# Minibinder variants against an Enterobacteriaceae protein

Target, an Enterobacteriaceae protein or one domain of it: MLFTFAFITQNVFSTCFFDLSSSWGIDARDDLLRTIHRMIDNGHAARLAGFYHRWFRYSPCEWRDYLAELNEQGQAYAQFVASTAECCGEGGIKAWDYVRMGFLSRMGVLNNWLSEEESLWIQSRIHLRALRYYRNWRQYFAGYTFGRQYWQSPEDDHLQLLREFLARKEYDDSGNDMFINYCQ

Starting 66-residue minibinder: MLPELVVMLIMLLLDSGSKDPEKAQKLAEKAVEILFEVKNGREMTEEEIKEIDEIIDELIKLKDEN

Predicted starting complex, target first:
């Protein structure tokens, strides 16, 4: 299901060009492939993966004891995980990295660094990895949404930003608003 | 504002599956056309902003729930 539809979306975006140099620091094919390879296991999600793993395996008491062992920053990460884990599952915010890798794979074709077949192969590998962690598109959307929110906020105000995540019920609606504002 | 996030959201909506894939593809093509014009540096008109918002709303309505 995910795999088949990804091939369709490559054709839709074949006429759109984005310069990856300024936003991504990608100037050549080797830069692109290195970036995608790094994002698979060492992307933004890697920092939180251990917290998601523990949250699903610990009892409530074990989780509270774990929180008590952490410094203030670790407690903020753990609380973010606790507030999001039911929506996105154990995959957590890996979807944020996976969607960005899919974007890069499609843009690689438009920059003449990848063939269409090569891009679709990379996208298929990304989706196979996503199937390890996500059971449905709702979880995948949640992972993308929380990952985007997690990484667009300054690290200096982690606790305040995580409180905003606790009120995330409105995110899907706010996501459309941010989407339009981003275009402006 | 980077239209890249707009493209990423459209990609995600298409990749999630659609009740009517042919209609979803046509909607996405129209949105990408508008975003290509914005990428070239001009401001979007109010009409173009409304069109993109409507396209996203329709793509969300066409989305499979699984």
């Amino acid at each position: 299901m995910l795999f088949t539809f990804a091939f369709i979306t490559q054709n839709v975006f074949s006429t759109c060009f984005f310069d990856l140099s300024s936003s991504w620091g990608i100037d050549a094919r080797d830069d692109l492939l290195r970036t995608i390879h790094r994002m698979i296991d060492n992307g933004h999600a890697a920092r939180l993966a251990g917290f998601y793993h523990r949250w699903f395996r610990y009892s409530p008491c074990e989780w509270r004891d774990y929180l008590a062992e952490l410094n203030e920053q670790g407690q903020a990460y753990a609380q973010f995980v606790a507030s999001t884990a039911e929506c996105c599952g154990e995959g957590g915010i890996k979807a944020w990295d996976y969607v960005r890798m899919g974007f890069l794979s499609r843009m690689g074709v438009l920059n003449n660094w990848l063939s269409e077949e090569e891009s679709l192969w990379i996208q298929s590998r990304i989706h196979l990895r996503a199937l390890r962690y996500y059971r449905n598109w709702r979880q995948y959307f949640a992972g993308y949404t929380f990952g985007r929110q997690y990484w667009q906020s300054p690290e200096d105000d982690h606790l305040q930003l995580l409180r905003e995540f606790l009120a995330r019920k409105e995110y899907d609606d706010s996501g459309n608003d941010m989407f339009i504002n981003y275009c402006q | 504002m980077l239209p890249e996030l707009v493209v990423m959201l459209i990609m995600l909506l298409l990749d999630s599956g659609s009740k009517d894939p042919e209609k979803a593809q046509k909607l996405a093509e129209k949105a990408v056309e508008i975003l290509f014009e914005v990428k070239n540096g001009r401001e979007m008109t109010e009409e173009e902003i409304k069109e993109i918002d409507e396209i996203i709303d329709e793509l969300i309505k066409l989305k499979d729930e699984n």

The site was largely aromatic. The binder's first helix lay against target Phe18, Val99, Phe103, Trp137 and Phe141, with binder Asp15 forming a salt bridge to target Arg106. Its second helix met the target loop carrying Val12, Phe13 and Cys16.

All structures and binding effects were computed rather than measured. Each variant was compared with its parent, the best design at that point.

## Phenylalanine in place of Leu12

Against the parent, phenylalanine in place of Leu12 lost heavily on predicted binding. The first-helix leucine had nestled among target Val99, Trp137, Tyr140, Phe141 and Tyr144. The variant could not be placed reliably, suggesting too little room for a ring.

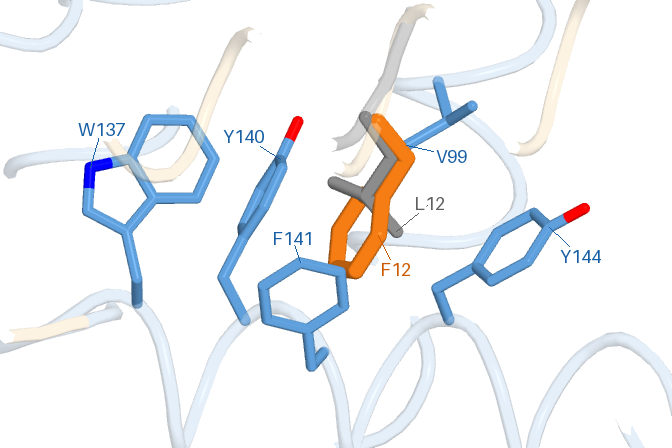
Phenylalanine (orange) in place of Leu12 (gray), overlaid on the parent's pose among target Val99, Tyr140 and Phe141 (blue). Each close-up shows one of several predicted models, with close polar atoms joined by dashes; a bond that most other predictions lack is treated as absent in the text.

## Phenylalanine in place of Met1, valine in place of Ile49

Phenylalanine in place of Met1 and valine in place of Ile49 were expected to leave binding about the same. Neither original residue had steady target contacts. Phe1 only grazed target Gln152, and the binder shifted, losing Glu4's hydrogen bond to target Trp24. The parent was kept.

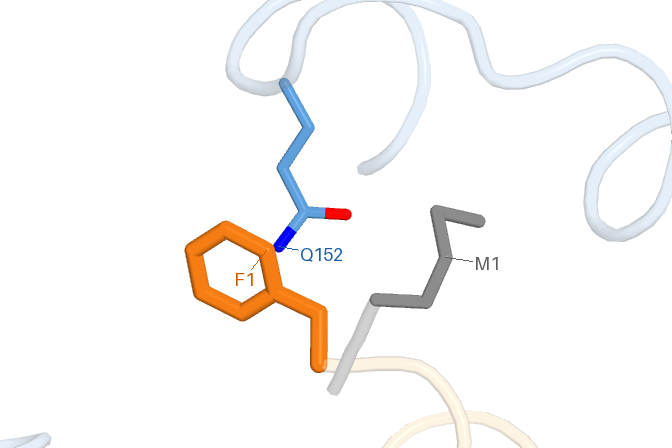
Phenylalanine in place of Met1, near target Gln152.

## Phenylalanine in place of Val7, serine in place of Lys39

Phenylalanine in place of Val7 with serine in place of Lys39 seemed to hurt modelled binding. Val7 had touched target Phe18 and Phe103, while Lys39, in a loop, hydrogen-bonded to the backbone of target Phe17. No dependable pose emerged, and either mutation could have been responsible.

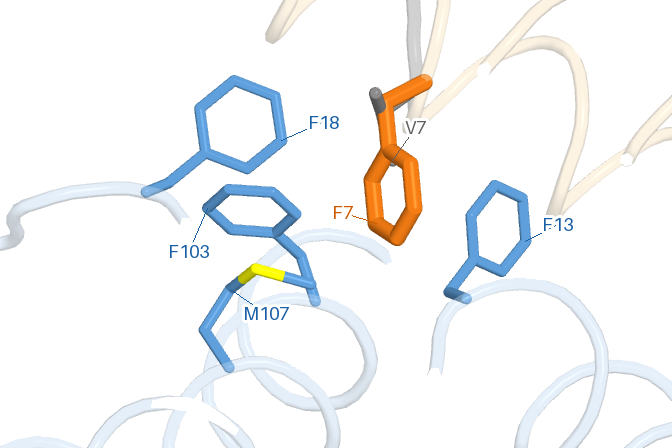
Phenylalanine in place of Val7, on the parent's pose beside target Phe18 and Phe103.

## Tyrosine in place of Met8

Tyrosine in place of Met8 fell far behind the parent on predicted binding. The methionine had rested against target Val99, Arg100 and Phe103. The variant's placement was uncertain, perhaps because a rigid ring could not follow that flexible chain's path.

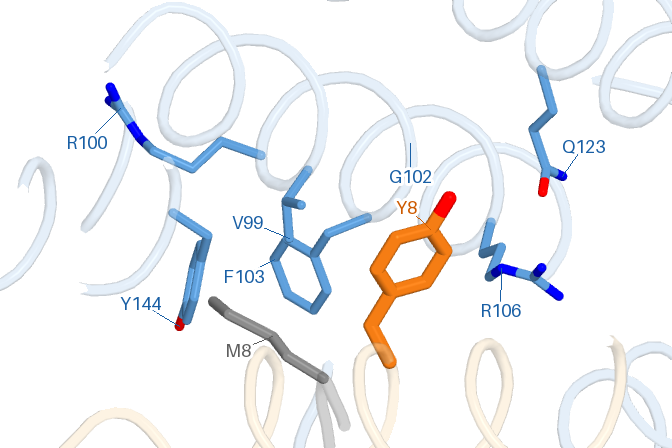
Tyrosine in place of Met8, among target Val99, Arg100 and Phe103.

## Serine in place of Phe36

There was reason to expect much stronger binding with serine in place of Phe36. The second-helix phenylalanine had lacked steady target contacts, whereas serine hydrogen-bonded to the backbone of target Thr15. The binder shifted, and its Asp15 gained a backbone-to-backbone hydrogen bond with target Ala6. A small polar side chain may have let the target loop settle closer. This variant became the parent.

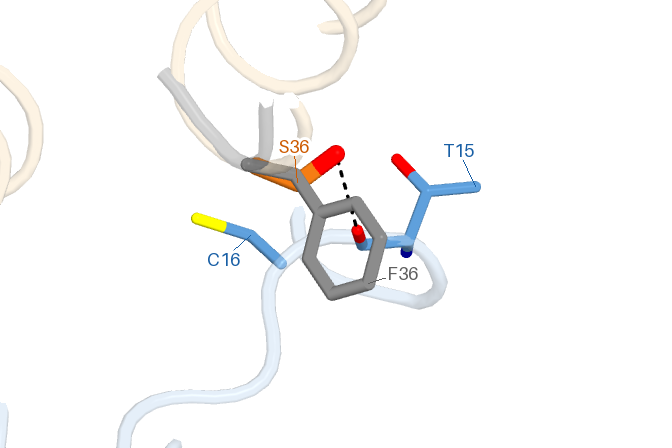
Serine in place of Phe36, beside target Thr15 and Cys16.

## Phenylalanine in place of Leu5, tyrosine in place of Leu35

Phenylalanine in place of Leu5 with tyrosine in place of Leu35 appeared to harm predicted binding. Position 5 traded target Trp96 and Arg148 for Tyr144, while position 35 newly reached target Cys16 and Phe18. The binder moved, losing its Asp15 backbone bond and Lys39's contact with target Phe17, which may have outweighed the gains.

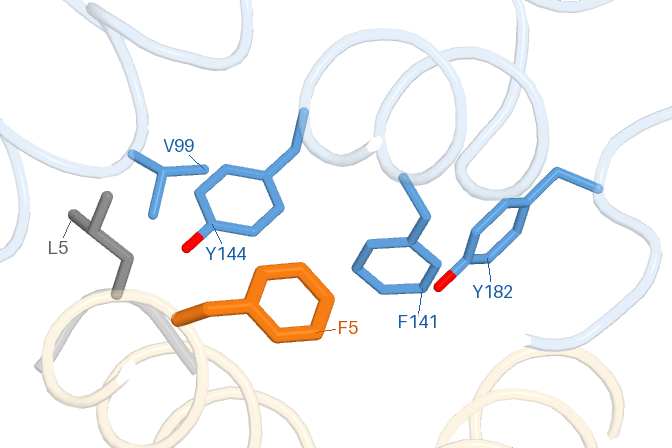
Phenylalanine in place of Leu5, near target Tyr144.

## Serine in place of Met8, phenylalanine in place of Glu29

Serine in place of Met8 with phenylalanine in place of Glu29 lost badly on computed binding. No reliable complex emerged. Glu29 had only brushed target Asn11 and Val12, so losing methionine's packing was the likelier cause, though it was not isolated.

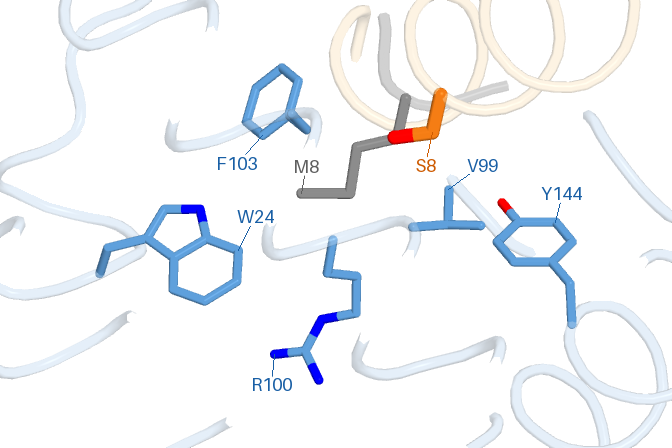
Serine in place of Met8, near target Val99, Arg100 and Phe103.

## Phenylalanine in place of Leu5, glutamate in place of Ser16

Phenylalanine in place of Leu5 and glutamate in place of Ser16 were expected to weaken binding greatly. Phe5 touched target Trp96 and Trp151, while position 16 kept target Trp137 but lost Phe141. Despite some new contacts elsewhere, Glu4's bond to target Trp24 disappeared. A charge may have suited this aromatic patch poorly.

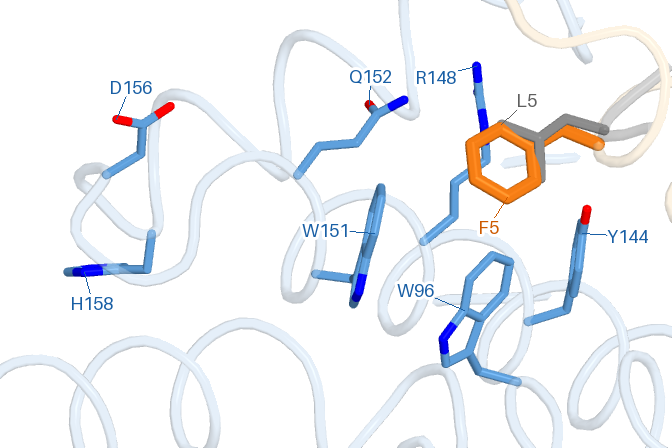
Phenylalanine in place of Leu5, among target Trp96, Tyr144 and Trp151.

## Glutamate in place of Met8, aspartate in place of Glu29

Glutamate in place of Met8 with aspartate in place of Glu29 seemed very damaging to predicted binding. The pose was unresolved. With tyrosine and serine, this suggested that position 8 needed length, flexibility and nonpolar character together, although Asp29 may have contributed.

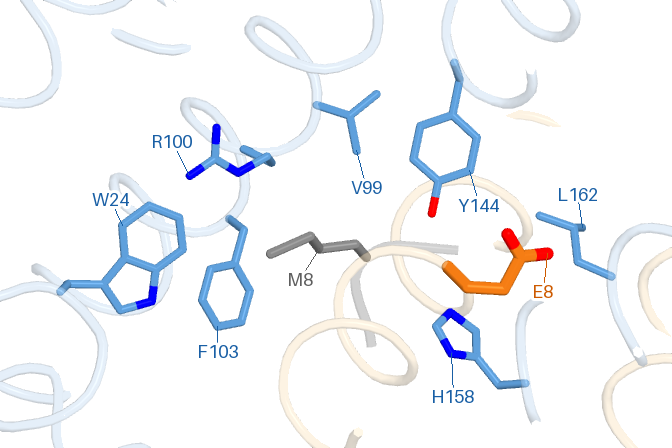
Glutamate in place of Met8, on the parent's pose near target Val99, Arg100 and Phe103.

## Glutamate in place of Ser16, phenylalanine in place of Glu29

Glutamate in place of Ser16 with phenylalanine in place of Glu29 trailed the parent widely on modelled binding. Serine had fitted against target Trp137 and Phe141, and the variant had no trustworthy placement. Glu16 was again suspect, but had not been tested alone.

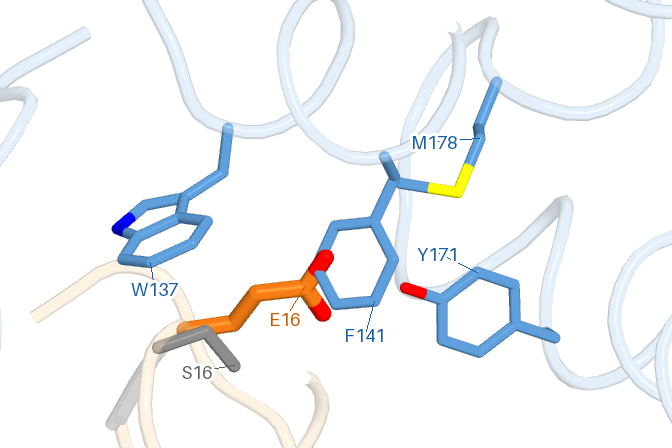
Glutamate in place of Ser16, on the parent's pose beside target Trp137 and Phe141.

## Phenylalanine in place of Val7

There was reason to expect far weaker binding with phenylalanine in place of Val7 alone. Valine had sat among target Phe13, Phe18 and Phe103, but the ring met target Val99 instead. The binder shifted and lost its Glu4 and Asp15 hydrogen bonds, consistent with overfilling a tight pocket.

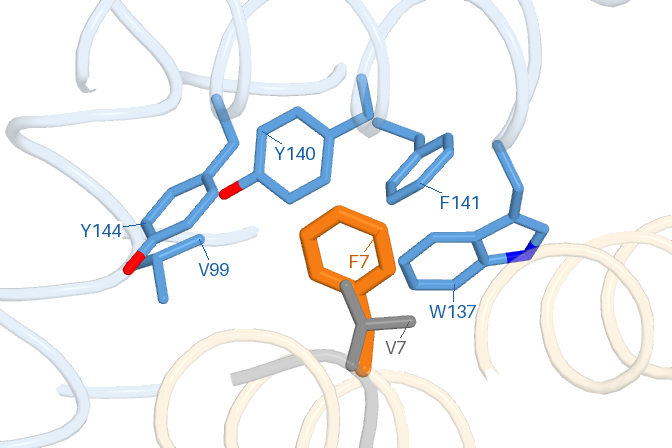
Phenylalanine in place of Val7, in the new pose near target Val99.

## Phenylalanine in place of Ser16, valine in place of Ile60

Phenylalanine in place of Ser16 with valine in place of Ile60 seemed to hurt computed binding severely. Position 16 exchanged target Phe141 for Tyr140, and the displaced binder lost further contacts with target Phe141 and Trp24. Third-helix position 60 had no steady target contact either way, making bulk at 16 the likelier problem.

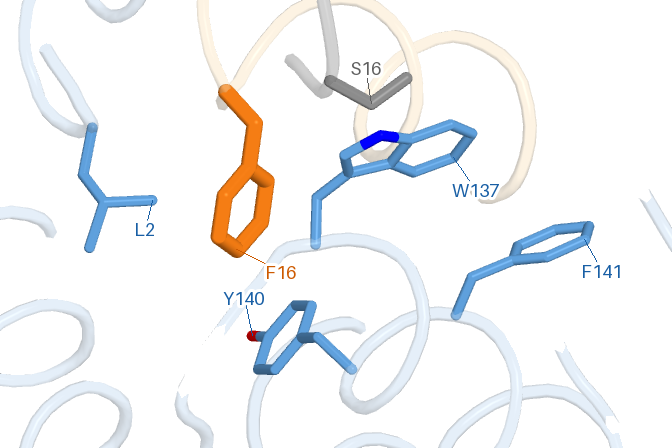
Phenylalanine in place of Ser16, beside target Trp137, Tyr140 and Phe141.

## Glutamate in place of Leu2, methionine in place of Gln25

Against the parent, glutamate in place of Leu2 with methionine in place of Gln25 won on predicted binding. Leu2 had skimmed target His158, whereas Glu2 made no steady contact. Position 25 still touched target Val12, and binder Ile10 gained target Phe13. Methionine may have matched valine's nonpolar surface better, and glutamate may have suited an exposed position, but their effects were not separated. Both were carried forward.

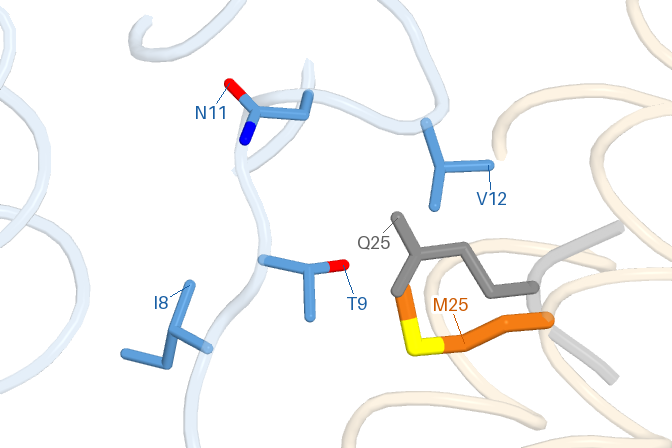
Methionine in place of Gln25, near target Ile8 and Val12.

## Isoleucine in place of Ala28

Isoleucine in place of Ala28 was expected to make binding much weaker. The second-helix alanine had lightly touched target Val12, and the variant could not be positioned with confidence. The branched chain may have crowded the target loop or the binder's own helices.

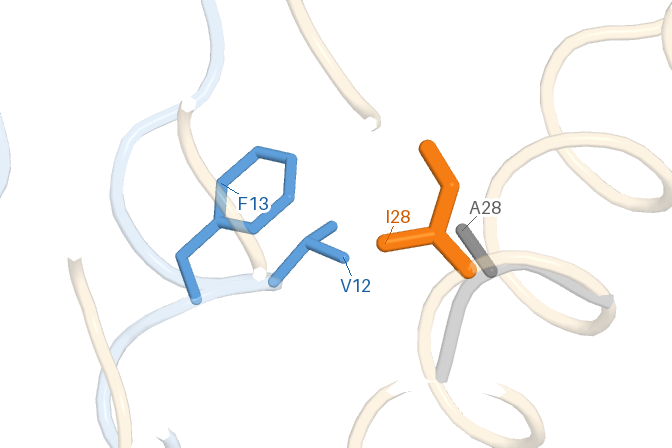
Isoleucine in place of Ala28, on the parent's pose beside target Val12 and Phe13.

## Glutamine in place of Met25, arginine in place of Lys63

Glutamine in place of Met25 with arginine in place of Lys63 appeared to cut predicted binding sharply. Met25 had leaned on target Val12, while Lys63 lacked steady target contacts. No reliable pose remained. Earlier parents had tolerated Gln25, so the contacts did not explain so large a drop.

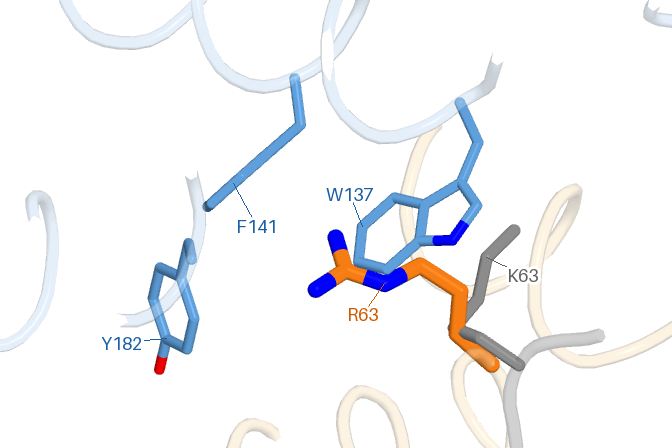
Arginine in place of Lys63, on the parent's pose near target Trp137 and Phe141.

## Phenylalanine in place of Leu14

Phenylalanine in place of Leu14 lost by a wide margin on predicted binding. This first-helix position gave up target Val12 for target Phe7, suggesting that an aromatic pairing could not replace leucine's fit against the loop.

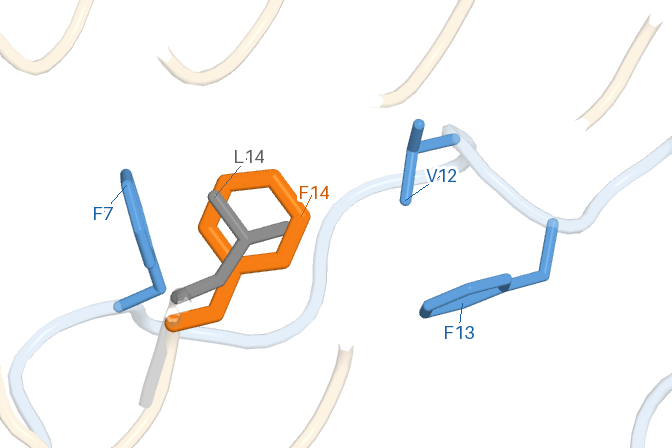
Phenylalanine in place of Leu14, near target Phe7, Val12 and Phe13.

## The resulting design and the target's preferences

The best design carried Glu2, Met25 and Ser36, and was predicted to bind far better than the start: MEPELVVMLIMLLLDSGSKDPEKAMKLAEKAVEILSEVKNGREMTEEEIKEIDEIIDELIKLKDEN

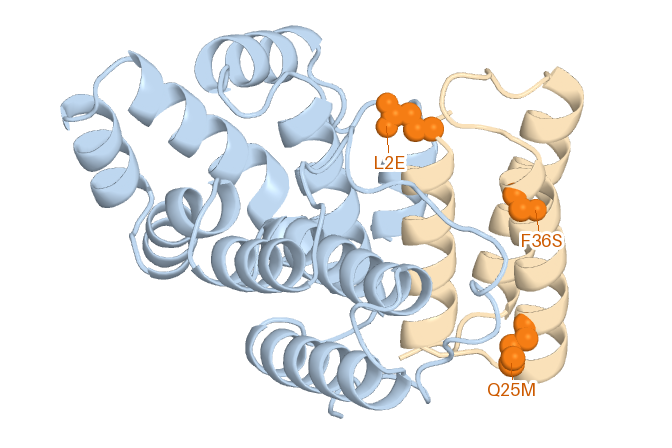
The final complex, with the target pale blue, the binder pale orange and mutated side chains as orange spheres.

The predictions favored a nonpolar, nonaromatic first helix against the target's aromatic surface: compact Val7, flexible Met8 and Met11, and leucines at 5, 12 and 14. Two polar contacts flanked it, from binder Glu4 to target Trp24 and from binder Asp15 to target Arg106.

On the second helix, they favored Met25 and Val32 against target Val12, with small residues at 28 and 36. Ser36 gave the largest predicted gain, although its hydrogen bond was not among the final design's contacts. The predictions argued against rings at binder positions 7, 8, 12, 14 and 36 and, less directly, against short or charged residues at 8 and bulk or charge at 16.